Biochemist: The starting design is an 83-residue minibinder against a bacterial Cys-tRNA(Pro)/Cys-tRNA(Cys) deacylase.

Target: MKKKKVIKTNAVRMVEQAKIPYVIHEYDVDTAHLDALHAADGMGIPVEEVYKTIVLTGDRTGHLVACIAAHKELDLKQVAKISGNKRVELLSLDQLEPLTGYVRGGCSPIGMKKKFPTFIEESAMHHKTIRISAGKRGLQMELAPKDLQKMTEATLFNNASHEEIDE

Starting design: SNSGEYTEEMRKLVYKYTIRIKFIFILFDQGPWTRDELEDWLKEAKEIREYLENNPAARNSPEGKYTYKLANLLIKRLERMLQ

Backbone model:
């Protein structure tokens, strides 16, 4: 019996129902004894191909979602502008799970309890596939960025805050 | 340095540090975080950097160079947030 512990997050269910190709990657973020196979899989993707999900509150339109490369910082002024708000702020930690159904470190842009306006940093479209949270800590979903955009009905944006890993 | 060999144990530790730093970056903007949480991450990132500074064979490896740059980026950002 291959450990199928089929991981049935809302994100996974929705991409399966939409028949979107995806790959699940699992890694243990808290252990000092990652085996070499799982560690290599978790470390083989440049941070530029991992996209983090940020939930925000806008002063005019309510909650919204931004997806940007994991190493970058979100430009809140730019997000306010493109979302039609004067100001946006990060969602408070205690609101994340009640609002989205996901826990910290496991928040997926796919399958939240409610549908929110979603904005994806356009750099994602330069990759054949990207990794996002699959809805549980240490669980990533690899999929095409165009499929993510379709699933979330996201607007692409240019994140003006660019921090790059320099040599 | 006299501990100049890059052992398999050191390589595994460098890989764990890389995963930990990447995970912190993923969590970073799901805030707000308390000052104590940010300080704990800063301490951890500085410990990773110090390990690499004390182990040049690890730091000068391809994966160690990468992790060293990630650690420095994370430290810079955390220090900015704690100002």
């Amino acid at each position: 019996m291959k450990k199928k512990k089929v991981i049935k997050t809302n994100a996974v269910r929705m991409v399966e129902q939409a028949k979107i190709p995806y790959v699940i990657h699992e890694y243990d973020v808290d252990t000092a004894h990652l085996d070499a196979l799982h560690a290599a899989d978790g470390m083989g993707i440049p941070v530029e191909e991992v996209y983090k999900t940020i939930v925000l509150t806008g002063d005019r339109t309510g909650h919204l979602v931004a997806c940007i490369a994991a190493h970058k910082e979100l430009d809140l002024k730019q997000v306010a502008k493109i979302s039609g708000n004067k100001r946006v702020e990060l969602l408070s930690l205690d609101q994340l799970e009640p609002l989205t159904g996901y826990v910290r470190g496991g928040c997926s842009p796919i399958g939240m309890k409610k549908k929110f306006p979603t904005f994806i940093e356009e750099s994602a479209m330069h990759h054949k596939t990207i990794r996002i949270s699959a809805g549980k800590r240490g669980l990533q979903m690899e999929l095409a960025p165009k499929d993510l955009q379709k699933m979330t009905e996201a607007t692409l944006f240019n994140n003006a805050s660019h921090e790059e890993i320099d040599e | 340095s006299n501990s100049g060999e890059y052992t398999e144990e050191m390589r595994k530790l460098v890989y764990k540090y890389t995963i930990r730093i990447k995970f912190i970056f993923i969590l970073f903007d799901q805030g707000p975080w308390t000052r104590d949480e940010l300080e704990d991450w800063l301490k951890e990132a500085k410990e990773i950097r110090e390990y690499l500074e004390n182990n040049p064979a690890a730091r000068n490896s391809p994966e160690g160079k990468y992790t060293y740059k990630l650690a420095n980026l994370l430290i810079k950002r955390l220090e900015r947030m704690l100002q």

How does it sit?

Structural biologist: Both the structures and the verdicts on binding come from computation, not measurement. The binder's first helix lays Tyr15, Ile19, Phe23 and Ile26 across a largely nonpolar surface that includes target Tyr27, Val29, Met43 and Val50. Binder Asp29 pairs with target Lys52, and Gln30, in the following loop, hydrogen-bonds to the target backbone. From the second helix, Glu37 reaches target Arg104, while the fourth brings Arg77 and Arg80 up to target Glu73 and Glu163.

Biochemist: Evaluate L27I: better binder, worse binder, or equivalent?

Structural biologist: Equivalent, by prediction, so the starting design remains the current lead. Leu27, in the binder's first helix, rests against target Gly105, which isoleucine only grazes. Elsewhere, binder Gln30 gains contact with target Arg104 and binder Leu73 loses target Glu163, so the small differences may cancel.

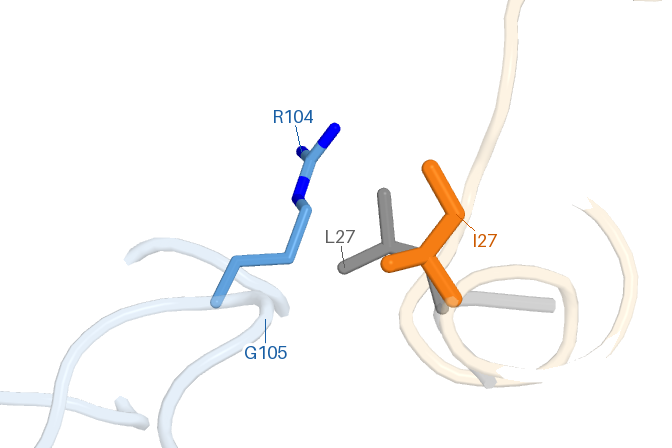
L27I beside target Arg104 and Gly105, with the old side chain gray, the new one orange and target residues blue. Dashes in these pictures mark polar contacts in a single prediction; some don't hold up in repeat predictions, and the text doesn't count them.

Biochemist: After F28I, how well does this binder bind?

Structural biologist: It is predicted to bind far better, and becomes the current lead. Phe28, in the first helix, only brushes target Lys52, and isoleucine has no lasting target contact, so direct contacts don't explain the gain. Removing the bulky ring may let the binder settle differently: the pose shifts, bringing binder Pro32 against target Leu93 and binder Leu70 against target His71.

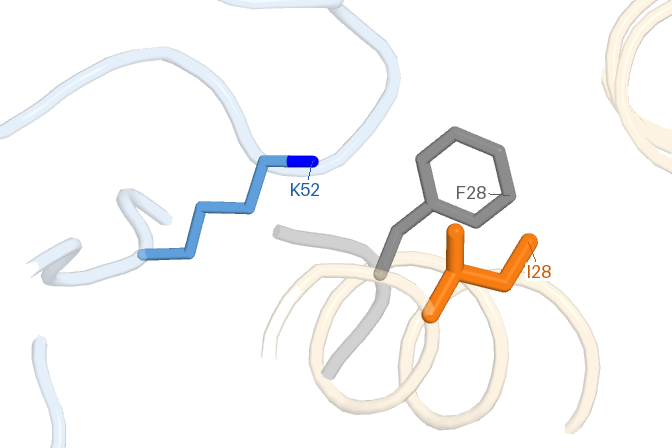
F28I shown with target Lys52.

Biochemist: Compared with the current lead, does T18G improve binding?

Structural biologist: No, predicted binding declines. In the current lead, Thr18 makes no persistent target contact, and glycine only skims target Met43. Glycine makes a backbone more flexible, so I would infer that the cost lies in a less stable first helix.

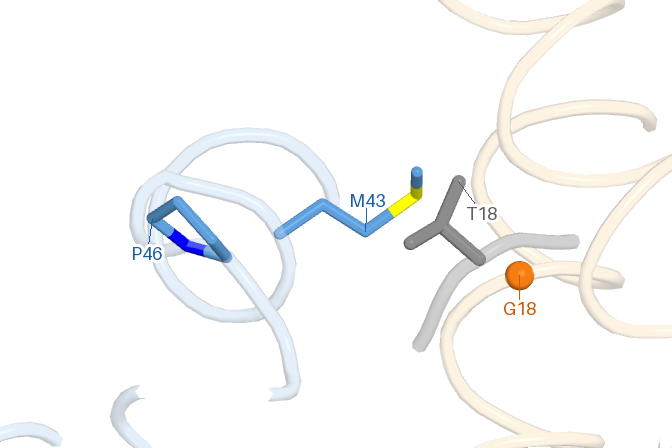
T18G with target Met43 and Pro46.

Biochemist: Is the F23P candidate better, worse or equivalent?

Structural biologist: Far worse, as modelled. Binder Phe23 lies against target Tyr27 and Val29, and proline holds neither. The pose shifts, and binder Ile19 also loses target Tyr27. Proline lacks the backbone NH that a helix needs for hydrogen bonding, so it probably distorts the first helix as well as removing an aromatic contact.

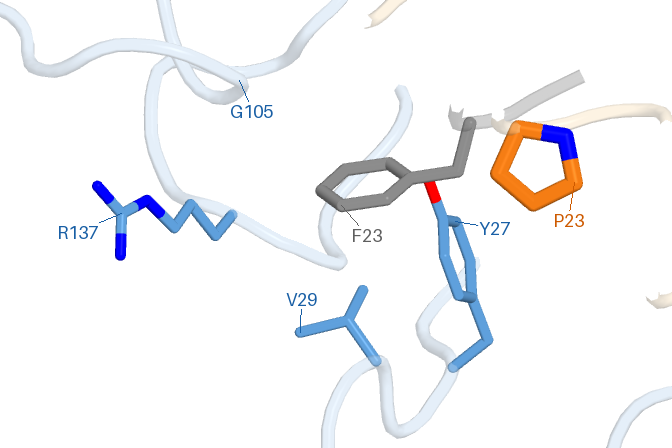
F23P with target Tyr27, Val29, Gly105 and Arg137.

Biochemist: How well does it bind after E63R?

Structural biologist: Less well than before, the prediction says. Glu63, in the binder's fourth helix, hardly reaches target Ile45, whereas arginine forms a salt bridge with target Glu167 in a shifted pose. The contacts don't explain the decline, though a bridge to the target's last residue, which may be mobile, could be worth little.

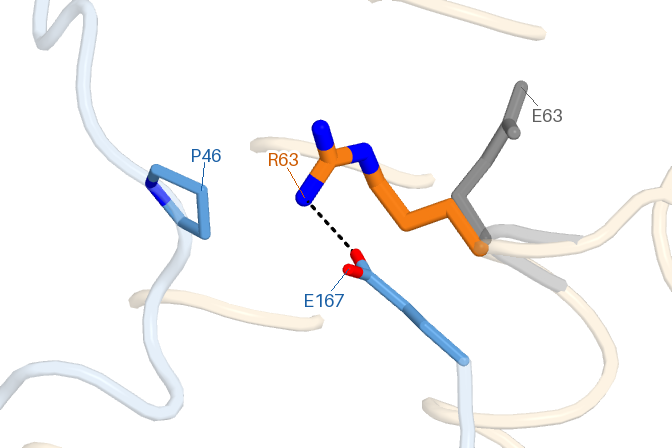
E63R with target Pro46 and Glu167, the old binder laid onto the new pose.

Biochemist: Does P32Q improve on the current lead?

Structural biologist: No, computed binding falls steeply. Pro32, in the binder's loop, sits against target Leu93. With glutamine the binder cannot be placed reliably, so there are no new contacts to interpret. The longer side chain may fit this turn poorly, but that is conjecture.

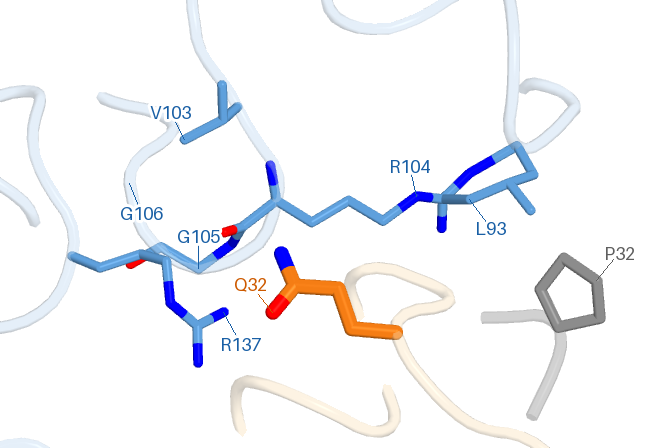
P32Q laid onto the earlier design's pose, with target Leu93, Val103, Arg104 and Gly105.

Biochemist: How does R77H rate: better, worse or equivalent?

Structural biologist: Worse, by prediction. Arg77, in the fourth helix, forms a salt bridge with target Glu73, despite lying near the like charge of target Lys52. Histidine hydrogen-bonds to that glutamate instead, and the pose shifts. Being shorter and mostly neutral, it probably cannot replace the charge pairing.

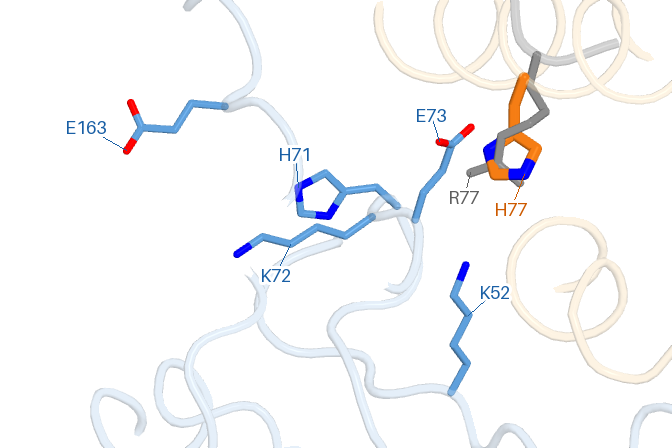
R77H with target Lys52, His71, Lys72, Glu73 and Glu163.

Biochemist: After F23Y, how does binding look?

Structural biologist: It is expected to be weaker. The binder's ring keeps target Val29 but leaves Tyr27 for Gly105 and Arg137. The pose shifts, and binder Ile26 loses target Val50. The added hydroxyl needs room and a polar partner, which may push the ring from its seat.

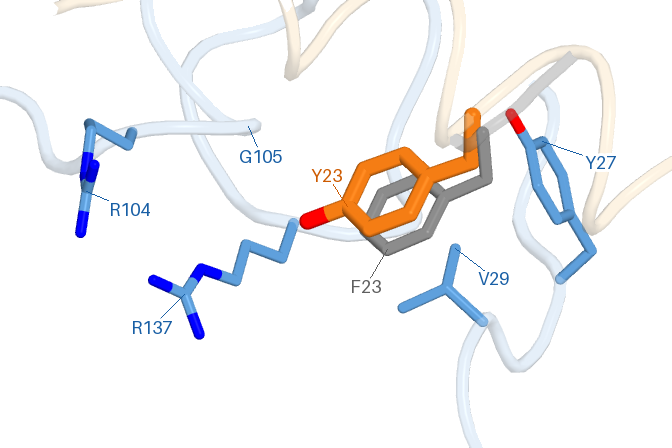
F23Y with target Tyr27, Val29, Gly105 and Arg137.

Biochemist: Against the current lead, is binding improved by R80Q?

Structural biologist: No, modelled binding declines. Arg80, in the fourth helix, forms salt bridges with target Glu73 and Glu163. Neutral glutamine finds no stable partner, and the binder takes a different pose. That suggests the positive charge helps orient it on this acidic patch.

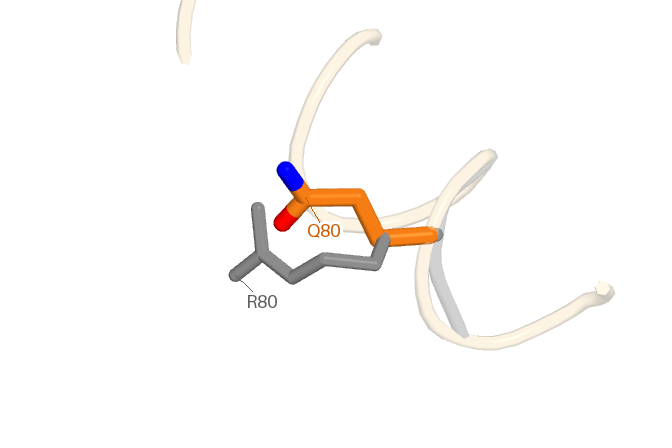
R80Q, the old binder laid onto the new pose, with no target residue near enough to draw.

Biochemist: Evaluate I26V: better, worse or equivalent?

Structural biologist: Far worse, as computed. Ile26, in the first helix, touches target Val50 and Lys52, while valine, one carbon smaller, keeps only the lysine. The pose shifts, and binder Leu70 and Leu73 lose target His71 and Ile165, respectively. Isoleucine's extra bulk may therefore help seat the fourth helix as well as the first.

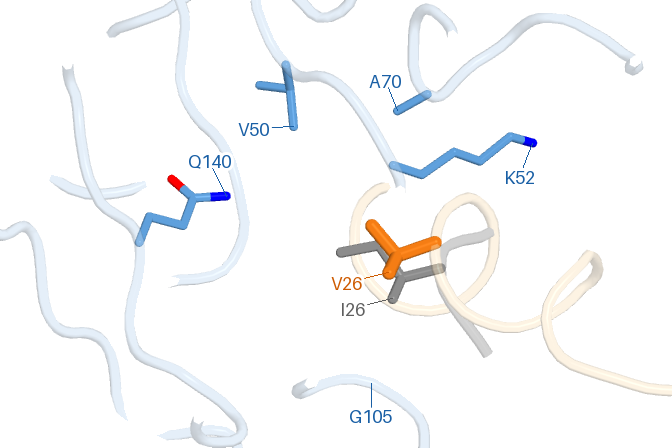
I26V with target Val50, Lys52, Ala70, Gly105 and Gln140.

Biochemist: With K22L, how well does it bind?

Structural biologist: Far better than before, by prediction, and this candidate becomes the current lead, retaining F28I. Lys22, in the first helix, pairs with target Glu49 and touches Val50. Leucine gives up the salt bridge and nestles against target Val47. As the pose shifts, binder Tyr66 joins it there and binder Ile19 meets target Ile45, although binder Ile26 loses target Val50. This nonpolar patch probably suits leucine because burying a charge is costly.

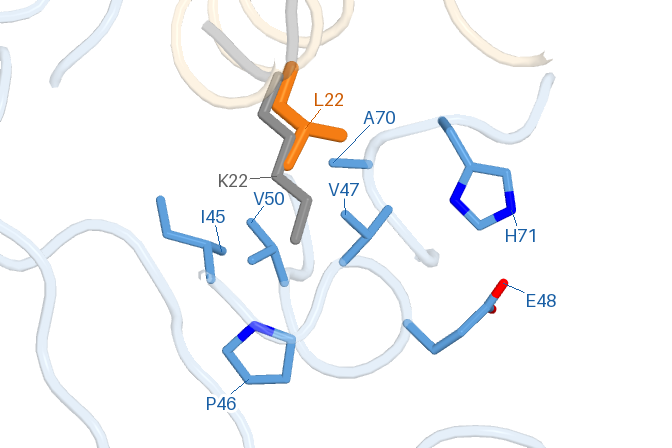
K22L with target Ile45, Val47, Val50, Ala70 and His71.

Biochemist: Does W33P improve binding over that lead?

Structural biologist: Yes, predicted binding improves, and the change is carried into the current lead. Tryptophan and proline at this loop position both just graze target Arg104. The difference lies nearby: the backbones of binder Leu27 and Gly31 now hydrogen-bond to that arginine, while binder Pro32 loses its own bond to it and its contact with target Leu93. Proline restricts the backbone, and may hold the loop in a shape that suits the arginine.

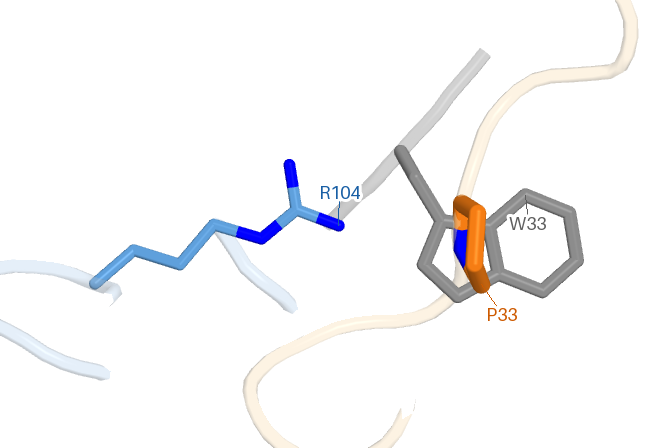
W33P with target Arg104.

Biochemist: Is P32S better, worse or equivalent?

Structural biologist: Equivalent, as modelled, so proline stays. Binder Pro32 now rests on target Leu90 and Ser92, a stretch that serine touches only lightly, and binder Gln30 gains target Cys107. Small size may explain why serine is tolerated where glutamine is not, although the two are tried in different leads.

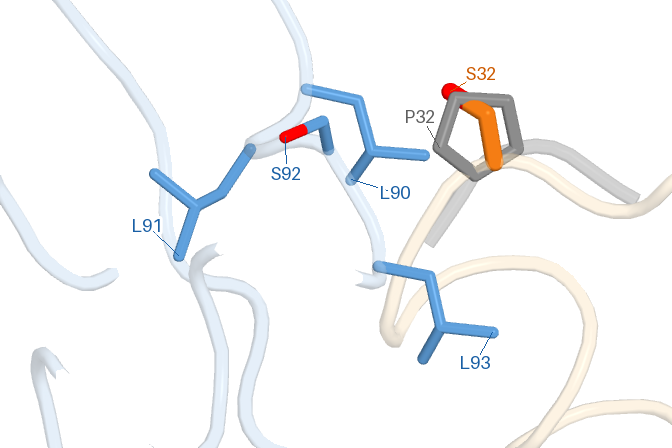
P32S with target Leu90, Leu91, Ser92 and Leu93.

Biochemist: After I21V, how well does it bind?

Structural biologist: About as well as before, the prediction says, and the current lead stands. Neither side chain at this first-helix position stays in touch with the target. The same trimming that is so costly at binder position 26 seems harmless away from the interface.

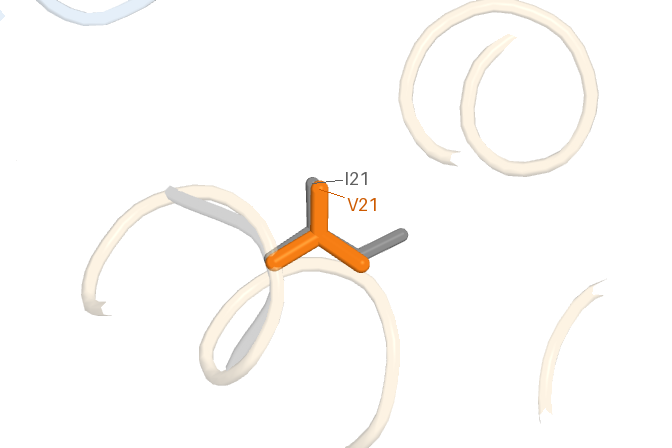
I21V, with no target residue close enough to show.

Biochemist: Does the Q30F candidate improve on the current lead?

Structural biologist: No, computed binding declines. Binder Gln30 hydrogen-bonds to the backbone of target Thr53 and Gly105, and through its own backbone to target Arg104. Phenylalanine trades those bonds for packing against target Leu96, Arg104 and Cys107, and binder Gly31 also loses its bond to the arginine. Nonpolar bulk apparently cannot make up for well-placed hydrogen bonds here.

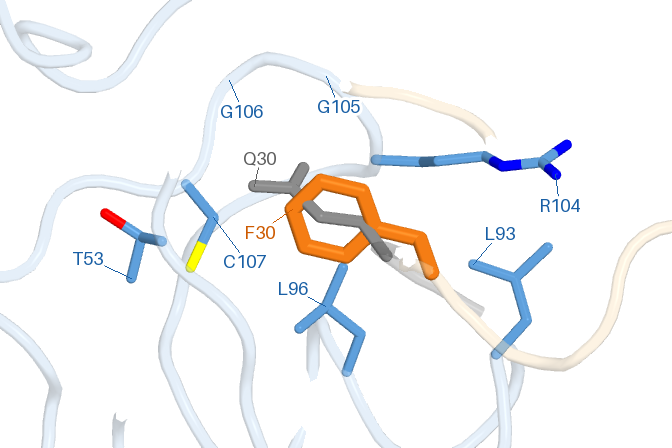
Q30F with target Thr53, Leu96, Arg104, Gly105 and Cys107.

Biochemist: What about K16F: better, worse or equivalent?

Structural biologist: Equivalent, by prediction, and it is not kept. Lys16, in the first helix, leans on target Leu34. Phenylalanine meets target Ala36 instead, while binder Lys12 picks up target Leu37. This looks like an even exchange of peripheral contacts.

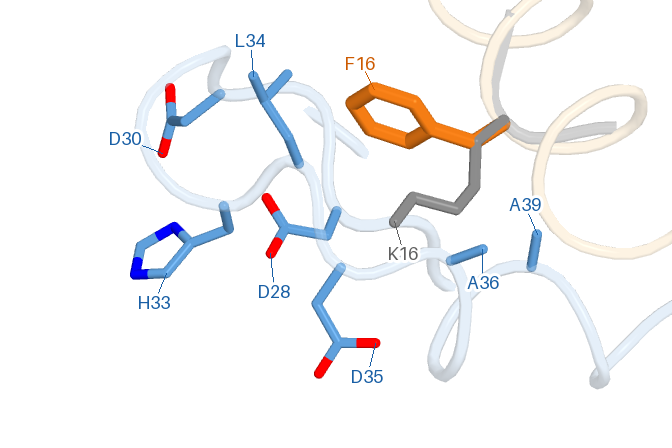
K16F with target His33, Leu34, Asp35 and Ala36.

Biochemist: How well does it bind after R20D?

Structural biologist: It is expected to bind about as well, leaving the current lead in place. Arg20, in the first helix, hydrogen-bonds to the backbone of target Val29 and lies against Thr31. Aspartate scarcely reaches that valine. Since even reversing the charge makes little difference, those contacts probably contribute little.

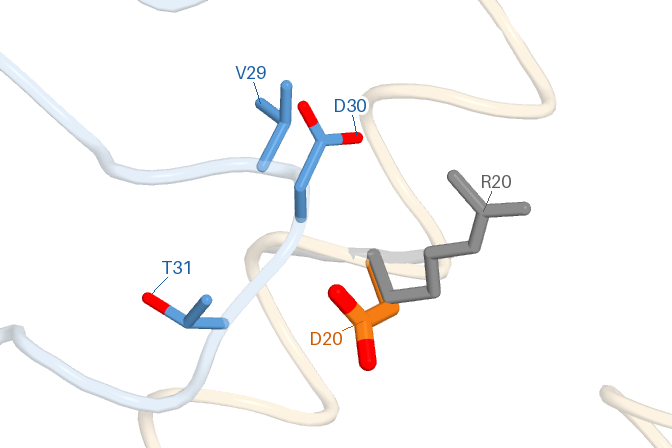
R20D with target Val29, Asp30 and Thr31.

Biochemist: Compared with the current lead, does Y15H bind better?

Structural biologist: No, predicted binding is on a par, so tyrosine stays. Tyr15, in the first helix, covers target Met43 and Gly44, and the smaller histidine keeps only the glycine. Binder Arg20 also loses target Thr31. Neither lost contact appears essential.

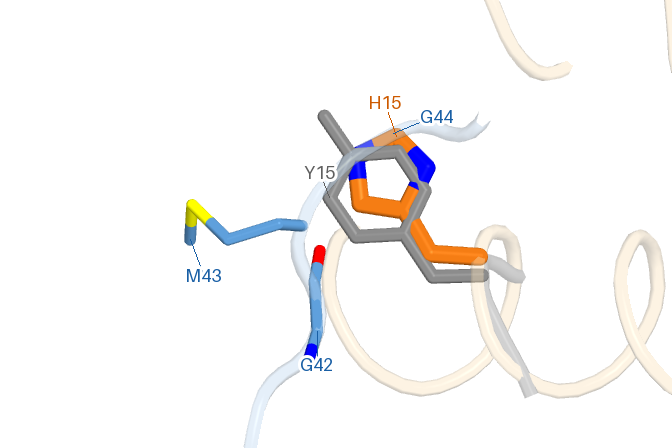
Y15H with target Gly42, Met43 and Gly44.

Biochemist: Which design comes out best overall?

Structural biologist: The one carrying F28I, K22L and W33P. It is predicted to bind far better than the start, and its interface is modelled with confidence.

Final design: SNSGEYTEEMRKLVYKYTIRILFIFILIDQGPPTRDELEDWLKEAKEIREYLENNPAARNSPEGKYTYKLANLLIKRLERMLQ

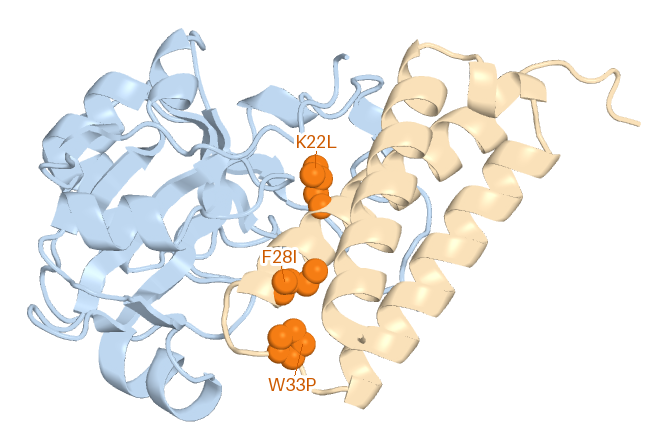
The whole final complex, target pale blue and binder pale orange, with side chains that differ from the start as orange spheres.

Biochemist: So what does this target want from a binder?

Structural biologist: The predictions favor a closely fitted nonpolar face on the binder's first helix: Leu22 against target Val47 and Val50, Phe23 against target Val29, and Ile26 along target Lys52. They also prefer isoleucine to phenylalanine at binder position 28, apparently for indirect reasons.

Around that face they favor polar contacts. Binder Gln30 bonds to the backbone of target Thr53 and Gly105, and with Pro33 in the loop, the nearby binder backbone engages target Arg104. On the fourth helix, Arg77 and Arg80 supply long, positive side chains near target Glu73. Binder positions 15, 16, 20, 21 and 27 each tolerate the one change tried, and position 32 accepts serine.

The predictions argue against glycine at 18 or proline at 23 in the binder's helix, a hydroxyl on ring 23, a shorter side chain at 26, phenylalanine at 30, glutamine at 32, arginine at 63, and loss of charge at 77 or 80. An added salt bridge is no guarantee of better predicted binding: charge seems to pay at the target's acidic patch, and nonpolar fit around its Val47.